Scientist: The target is a glutaredoxin from an unclassified Vulcanisaeta: MIRKVIVITKDWDYLRSDLELLCERLIKSNVECEMRDLDDTESRQLVIRYGIENGIVRIPQIYVIKDGNIKRMHYEITKDVRLNVDSLIINIMNEVCSRE

The starting binder is a nanobody: EVQLVESGGGLVQPGGSLRLSCAASGVKRGTYIMGWFRQAPGKGREFVATHFRRNGVGRTNYADSVKGRFTISRDNAGNSVYLQMNSLRAEDTAVYYCLFALFDRRGHVVDPEYWGQGTQVTVSS

This is the structural model for those sequences.
Amino acid sequence: MIRKVIVITKDWDYLRSDLELLCERLIKSNVECEMRDLDDTESRQLVIRYGIENGIVRIPQIYVIKDGNIKRMHYEITKDVRLNVDSLIINIMNEVCSRE
Amino acid sequence: EVQLVESGGGLVQPGGSLRLSCAASGVKRGTYIMGWFRQAPGKGREFVATHFRRNGVGRTNYADSVKGRFTISRDNAGNSVYLQMNSLRAEDTAVYYCLFALFDRRGHVVDPEYWGQGTQVTVSS
Repeated sequence: MIRKVIVITKDWDYLRSDLELLCERLIKSNVECEMRDLDDTESRQLVIRYGIENGIVRIPQIYVIKDGNIKRMHYEITKDVRLNVDSLIINIMNEVCSRE
Repeated sequence: EVQLVESGGGLVQPGGSLRLSCAASGVKRGTYIMGWFRQAPGKGREFVATHFRRNGVGRTNYADSVKGRFTISRDNAGNSVYLQMNSLRAEDTAVYYCLFALFDRRGHVVDPEYWGQGTQVTVSS
């Protein structure tokens, strides 16, 4: 069973520490999590297919890969300009555990 | 189009101080982040400091290696950011690059970011 989360961003992203926390908590929950740079070749393949909206690329982008299926996850940024890590983890775990 | 011009680099002795400036032009009204990265010869780009302001609230972040020695600030009128570098060390020698990027209304960073041409800082006896 392959359950992986890919986080695509850049080293200067102001949300980077929140994204690192997200990955850390996912790994503790037995979900593989990898941070990638937007400019990496592997990242470009995902972004070209799933990550362009009305000609605009935004970061971070978060993908759940489960048994060959890819879903881009949406997230909220709080009024204090932080990633809502708690709500995002819930949504990711729902996606990863959608069977049974 | 956004253009960034850095200045204030130079040669300084260990323990000395420099103040870097970055002026952005071509900036439309909006929310944005500005900051500093540095790159020593043969090494990757390293985060130094960032500052952003949204609705009058400012947030700063520093690399651990510069905390307590470097201070990022931004002028009230807009589009200039400064890096005050105190207690300089040989390992601070690098080309320092200014960064600029826009947020959308929900706080997402919009690609692409903009970089300045860089300003050389050399800390040597």

With each chain numbered sequentially, how does it sit?

Colleague: Every structure and binding effect here is a computed, presumably reasonable guess, not a measurement. The binder mainly uses its CDR3 loop, where V109 and D111 form backbone hydrogen bonds with target I59 and V57. Binder F37, L99 and A101 surround target W12, while binder F52 and F103 meet target Y14. Salt bridges join binder D104 to target R58, and binder D111 and E113 to target K10. This is our baseline until a step improves on it.

Scientist: What do the binder mutations R59→L + G107→Y do?

Colleague: They are predicted to diminish binding sharply. Binder R59 and G107 originally hydrogen-bond to target V81 and Y14. The variant has no reliable pose, so neither mutation can be singled out.

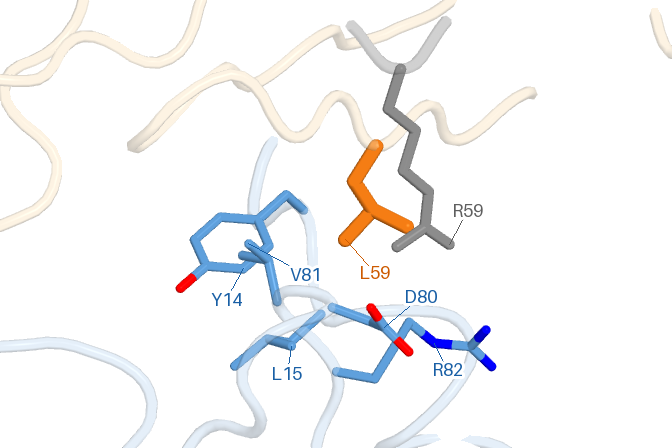
R59→L near target Y14, V81 and R82, with the old side chain gray, the new one orange and target residues blue. Each close-up shows one of several predicted models, with close polar atoms joined by dashes; only those that persist from model to model count as bonds in the text.

Scientist: And F103→Y + D104→S?

Colleague: That is computed to be unfavorable. The pose shifts, and binder residue 103 leaves target Y14 for I77. Short, neutral serine also gives up the salt bridge to target R58, which may contribute.

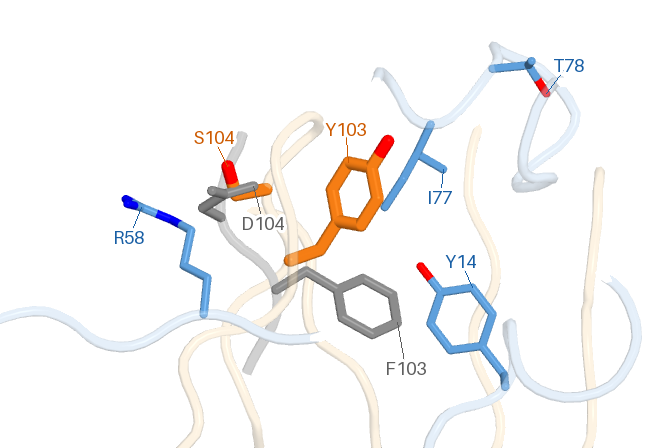
F103→Y + D104→S beside target Y14, R58 and I77.

Scientist: What about R54→Y + G107→V?

Colleague: Predicted binding is greatly diminished. In the baseline, binder R54 only grazes target V81, and G107's backbone bonds to target Y14. No dependable arrangement emerges to explain the loss.

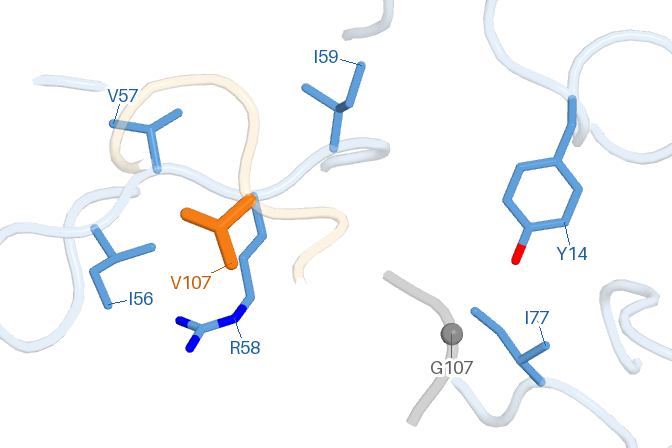
G107→V overlaid on the baseline pose, near target Y14, R58 and I77.

Scientist: How does R54→M + A101→L fare?

Colleague: It is computed to be very unfavorable, with no clear placement. Binder A101 normally lies against target W12, so leucine might crowd that ring.

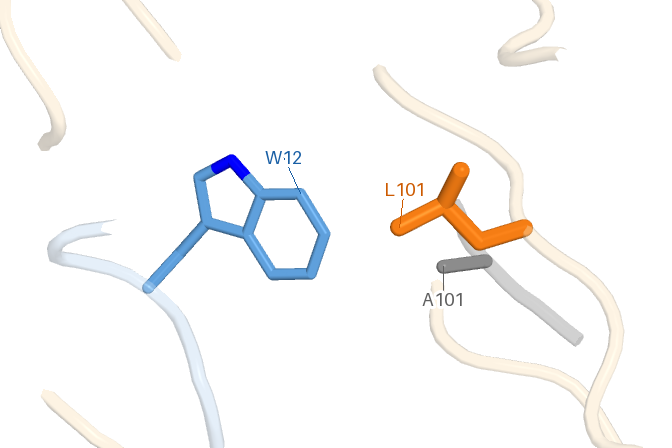
A101→L beside target W12.

Scientist: Suppose we take F52→V + R54→Q + L99→D + G107→Y.

Colleague: That step is predicted to diminish binding severely, leaving the pose uncertain. Aspartate puts a charge where binder L99 covers target W12, one plausible cost among several.

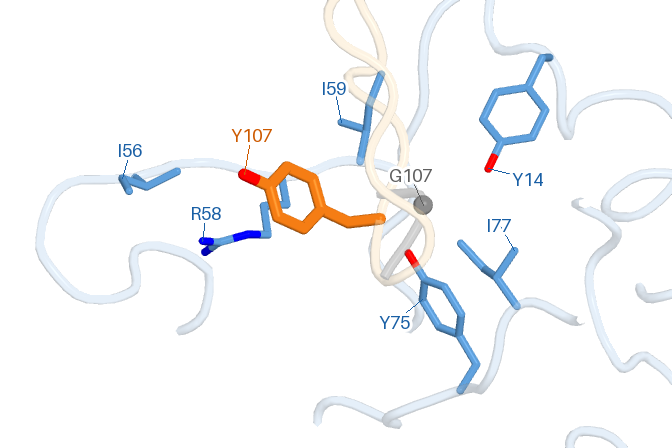
G107→Y overlaid on the baseline pose, near target Y14, R58 and Y75.

Scientist: What happens with L99→F + R106→P?

Colleague: The computed effect is unfavorable. Proline gains packing against target Y75 and I77, but the binder shifts and its residues 99 and 101 lose steady contact with target W12, apparently a poor trade.

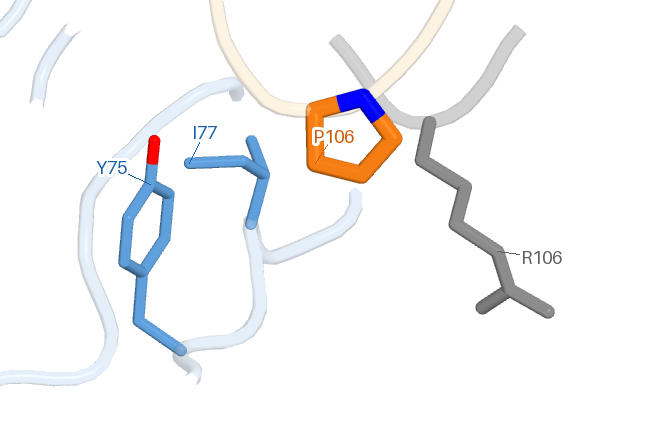
R106→P beside target Y75 and I77.

Scientist: And F52→L + E113→Y?

Colleague: The pair is predicted to diminish binding greatly. There is no trustworthy pose, though neutral tyrosine cannot reproduce binder E113's salt bridge with target K10.

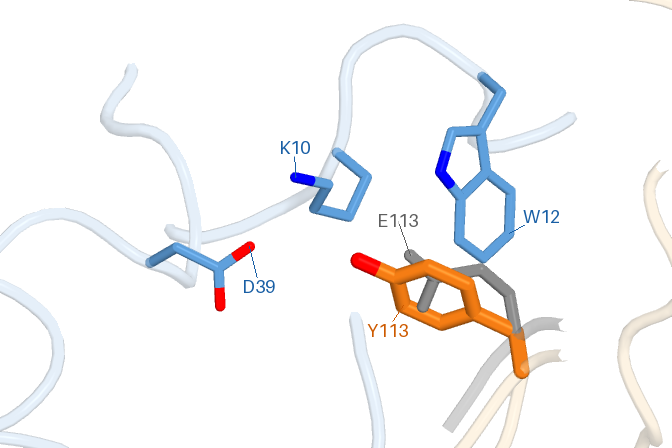
E113→Y near target K10, W12 and D39.

Scientist: What does L99→I + D104→E give?

Colleague: A result computed to be unfavorable. The longer glutamate keeps the bridge to target R58, but the binder moves: its residues 99 and 101 slip off target W12, and its F52 leaves target Y14. That lost packing may be the cost.

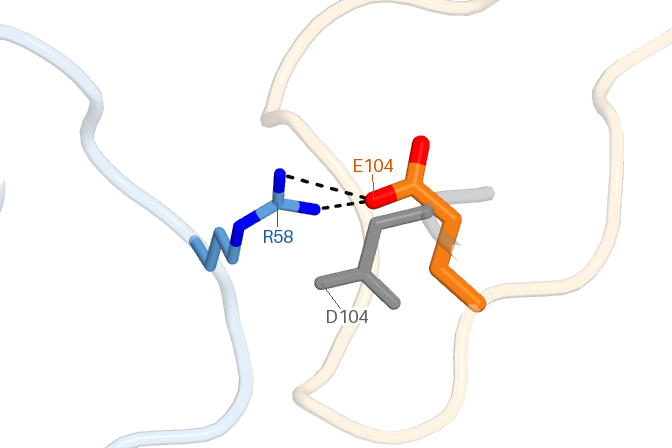
D104→E beside target R58.

Scientist: How about F52→Y + G107→Y + H108→M + E113→W?

Colleague: Together they are computed to be strongly unfavorable. They alter residues touching target K10, Y14, R58 and Y75 at once, and without a credible pose the cause stays open.

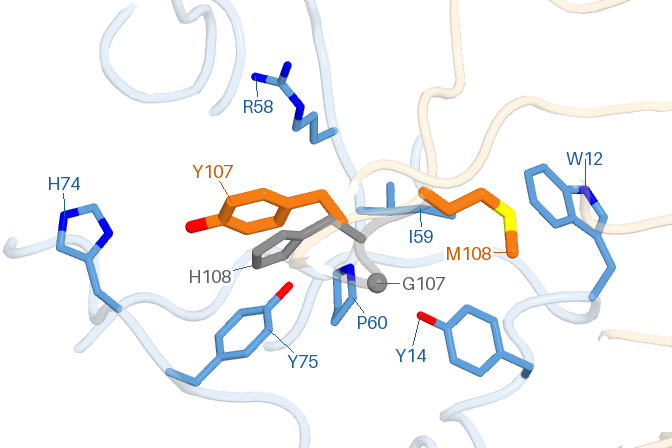
H108→M + G107→Y near target Y14, R58 and Y75.

Scientist: And R54→E + L99→V + F103→Q + D111→S?

Colleague: Binding is predicted to diminish steeply, and no settled pose appears. Losing binder F103's ring against target Y14, or D111's charge beside target K10, could contribute.

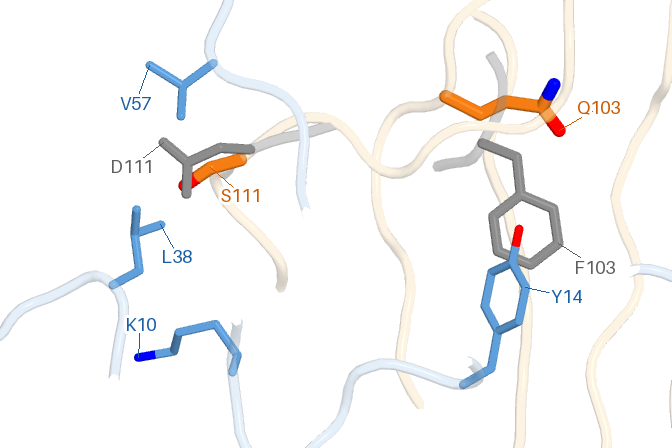
D111→S + F103→Q near target K10, Y14, L38 and V57.

Scientist: What comes of F52→I + R59→Y + L99→F + E113→M?

Colleague: This is computed to be highly unfavorable. The original residues contact target K10, W12, Y14 and V81, but their replacements cannot be placed reliably enough to say why.

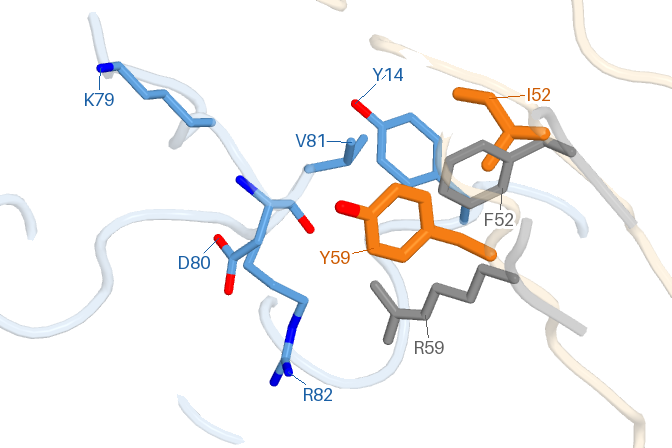
R59→Y + F52→I near target Y14, V81 and R82.

Scientist: What about F52→Q + V110→A?

Colleague: It is predicted to diminish binding. Glutamine still meets target Y14 and V81, and alanine gains a backbone bond with target V57. In the shifted pose, however, binder H108 leaves target R58 and Y75, and binder G107 loses its bond to target Y14, perhaps outweighing the gains.

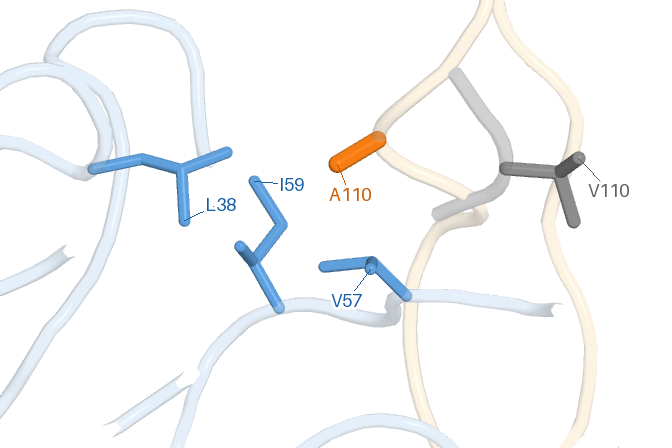
V110→A near target L38, V57 and I59, with the old binder overlaid on the new pose.

Scientist: And F52→Y + V109→P?

Colleague: The computed effect is very unfavorable, with no convincing pose. Binder V109 pairs its backbone with target I59. Proline lacks an amide hydrogen and restricts the backbone, so it may break that pairing.

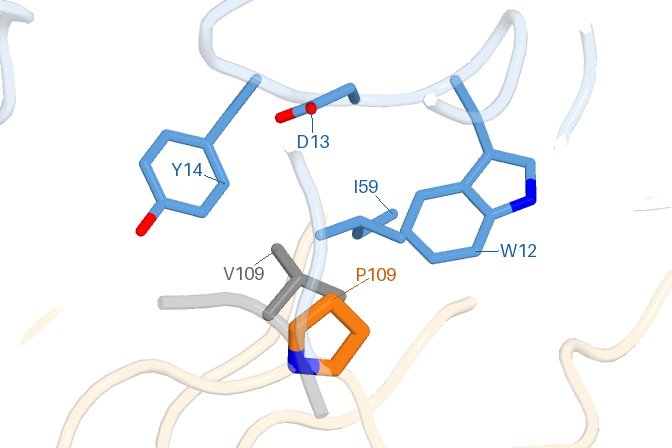
V109→P near target W12, Y14 and I59.

Scientist: How does F103→L + H108→T fare?

Colleague: It is predicted to boost binding greatly and becomes the baseline. Leucine retains contact with target Y14, and threonine with target R58 and Y75, though not I77. Binder F47 now reaches target W12, and binder R59 rests against target Y14 and V81. Perhaps the smaller side chains let the surfaces settle together.

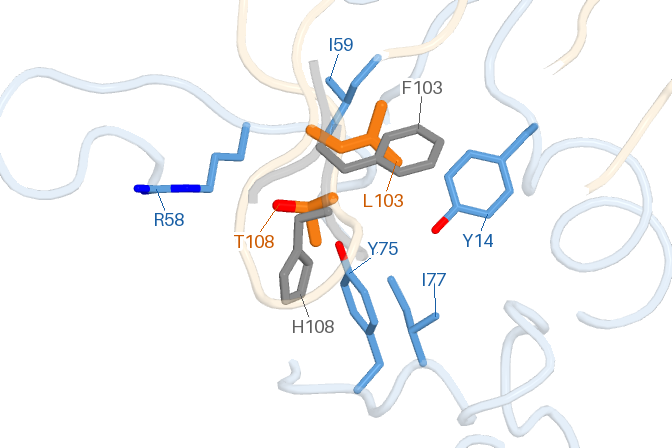
H108→T + F103→L near target Y14, R58 and Y75.

Scientist: From there, what does L99→I + T108→Y + V109→A + D111→W do?

Colleague: That is computed to be favorable, so all four carry forward. Tyrosine reaches target I77 and hydrogen-bonds to target Y75's backbone, while isoleucine stays against target W12. Alanine loses contact with target Y14, and tryptophan trades the salt bridge to target K10 for packing, but both keep their backbone bonds. That pairing may matter more than the original side chains.

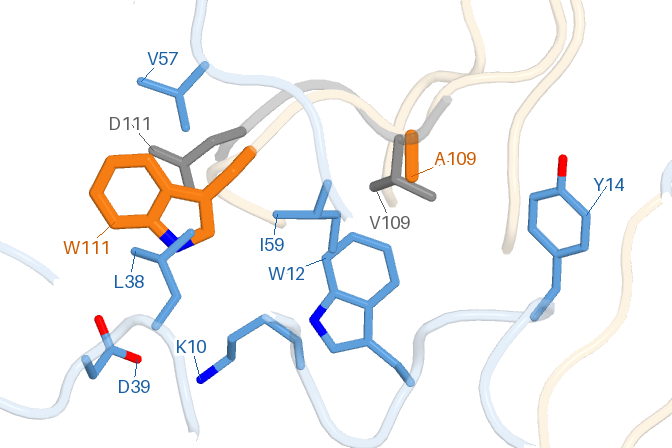
V109→A + D111→W near target K10, W12, V57 and I59.

Scientist: And I33→W + L103→M + G107→S + Y108→N?

Colleague: They are predicted to diminish binding sharply, so the baseline stays. Tryptophan and methionine preserve contacts with target W12 and Y14, but serine loses the backbone bond to target Y14. Small, polar asparagine only brushes target R58, Y75 and I77, and binder I99 leaves target W12, suggesting a looser fit.

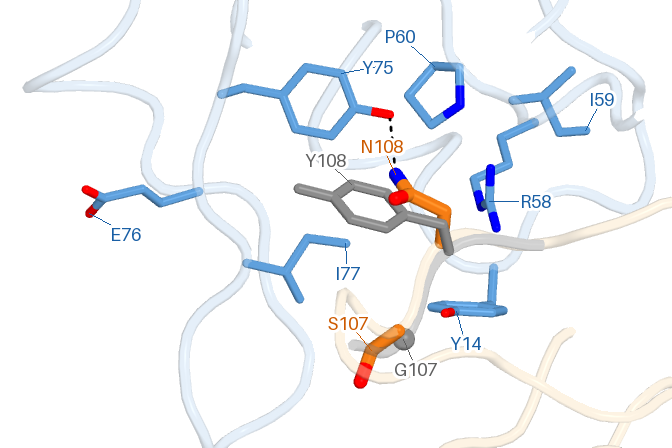
Y108→N + G107→S near target Y14, R58, Y75 and I77.

Scientist: What about G107→F + Y108→I?

Colleague: This step is predicted to boost binding and becomes the baseline. Phenylalanine keeps the backbone bond to target Y14 and adds nonpolar contact with target V81, which binder V57 and R59 also regain. That may offset isoleucine giving up target I77 and the hydrogen bond to Y75, while still touching target R58 and Y75. So binder position 107 can accept bulk in this setting.

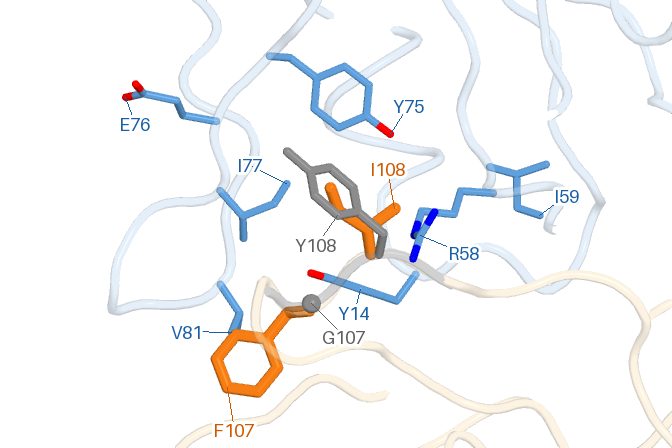
Y108→I + G107→F near target Y14, R58, Y75 and V81.

Scientist: And I33→K + G58→D?

Colleague: They are computed to be strongly unfavorable, with no reliable placement. Binder I33 normally touches target W12, and binder G58 skims target V81. Charges probably suit those nonpolar neighbors poorly.

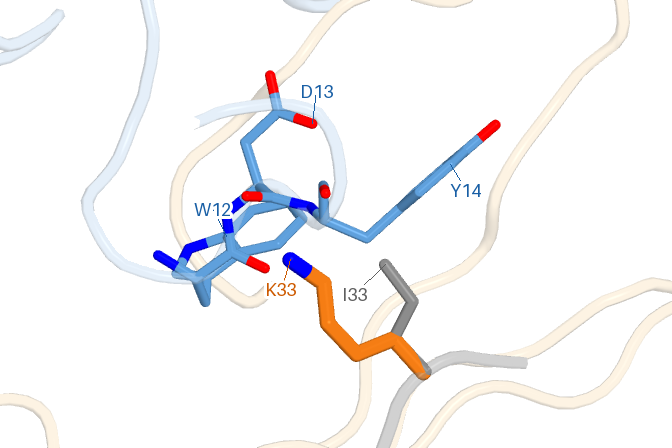
I33→K overlaid on the baseline pose, near target W12, D13 and Y14.

Scientist: Which design is best overall?

Colleague: The one carrying L99→I + F103→L + G107→F + H108→I + V109→A + D111→W, predicted to boost binding greatly over the start: EVQLVESGGGLVQPGGSLRLSCAASGVKRGTYIMGWFRQAPGKGREFVATHFRRNGVGRTNYADSVKGRFTISRDNAGNSVYLQMNSLRAEDTAVYYCIFALLDRRFIAVWPEYWGQGTQVTVSS

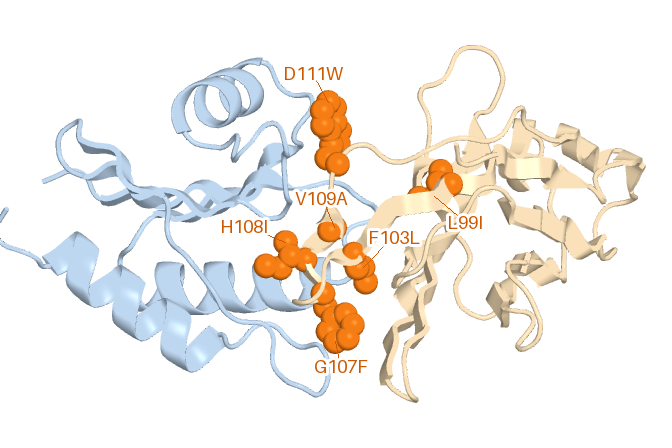
The whole final complex, with the target pale blue, the binder pale orange and side chains that differ from the start as orange spheres.

Scientist: So what does this target want from a binder?

Colleague: The predictions favor nonpolar cover for target W12, from binder I33, F37, I99, A101 and A109, and for the target's Y14 and V81 patch, from binder F52, L103 and F107. They also favor backbone pairing from binder 109 and 111 to target I59 and V57, which alanine and tryptophan preserve. Binder 108 does best lying against target R58 and Y75, as threonine, tyrosine and isoleucine all can. Polar anchors complete the interface: binder D104 with target R58, binder R59 with target S17 and D18, and binder E113 with target W12.

No mutation appears alone, so individual lessons are inferences. Still, the predictions argue against charges at binder 33 or 99, bulk at 101, proline at 109, and replacing F52 or those polar anchors.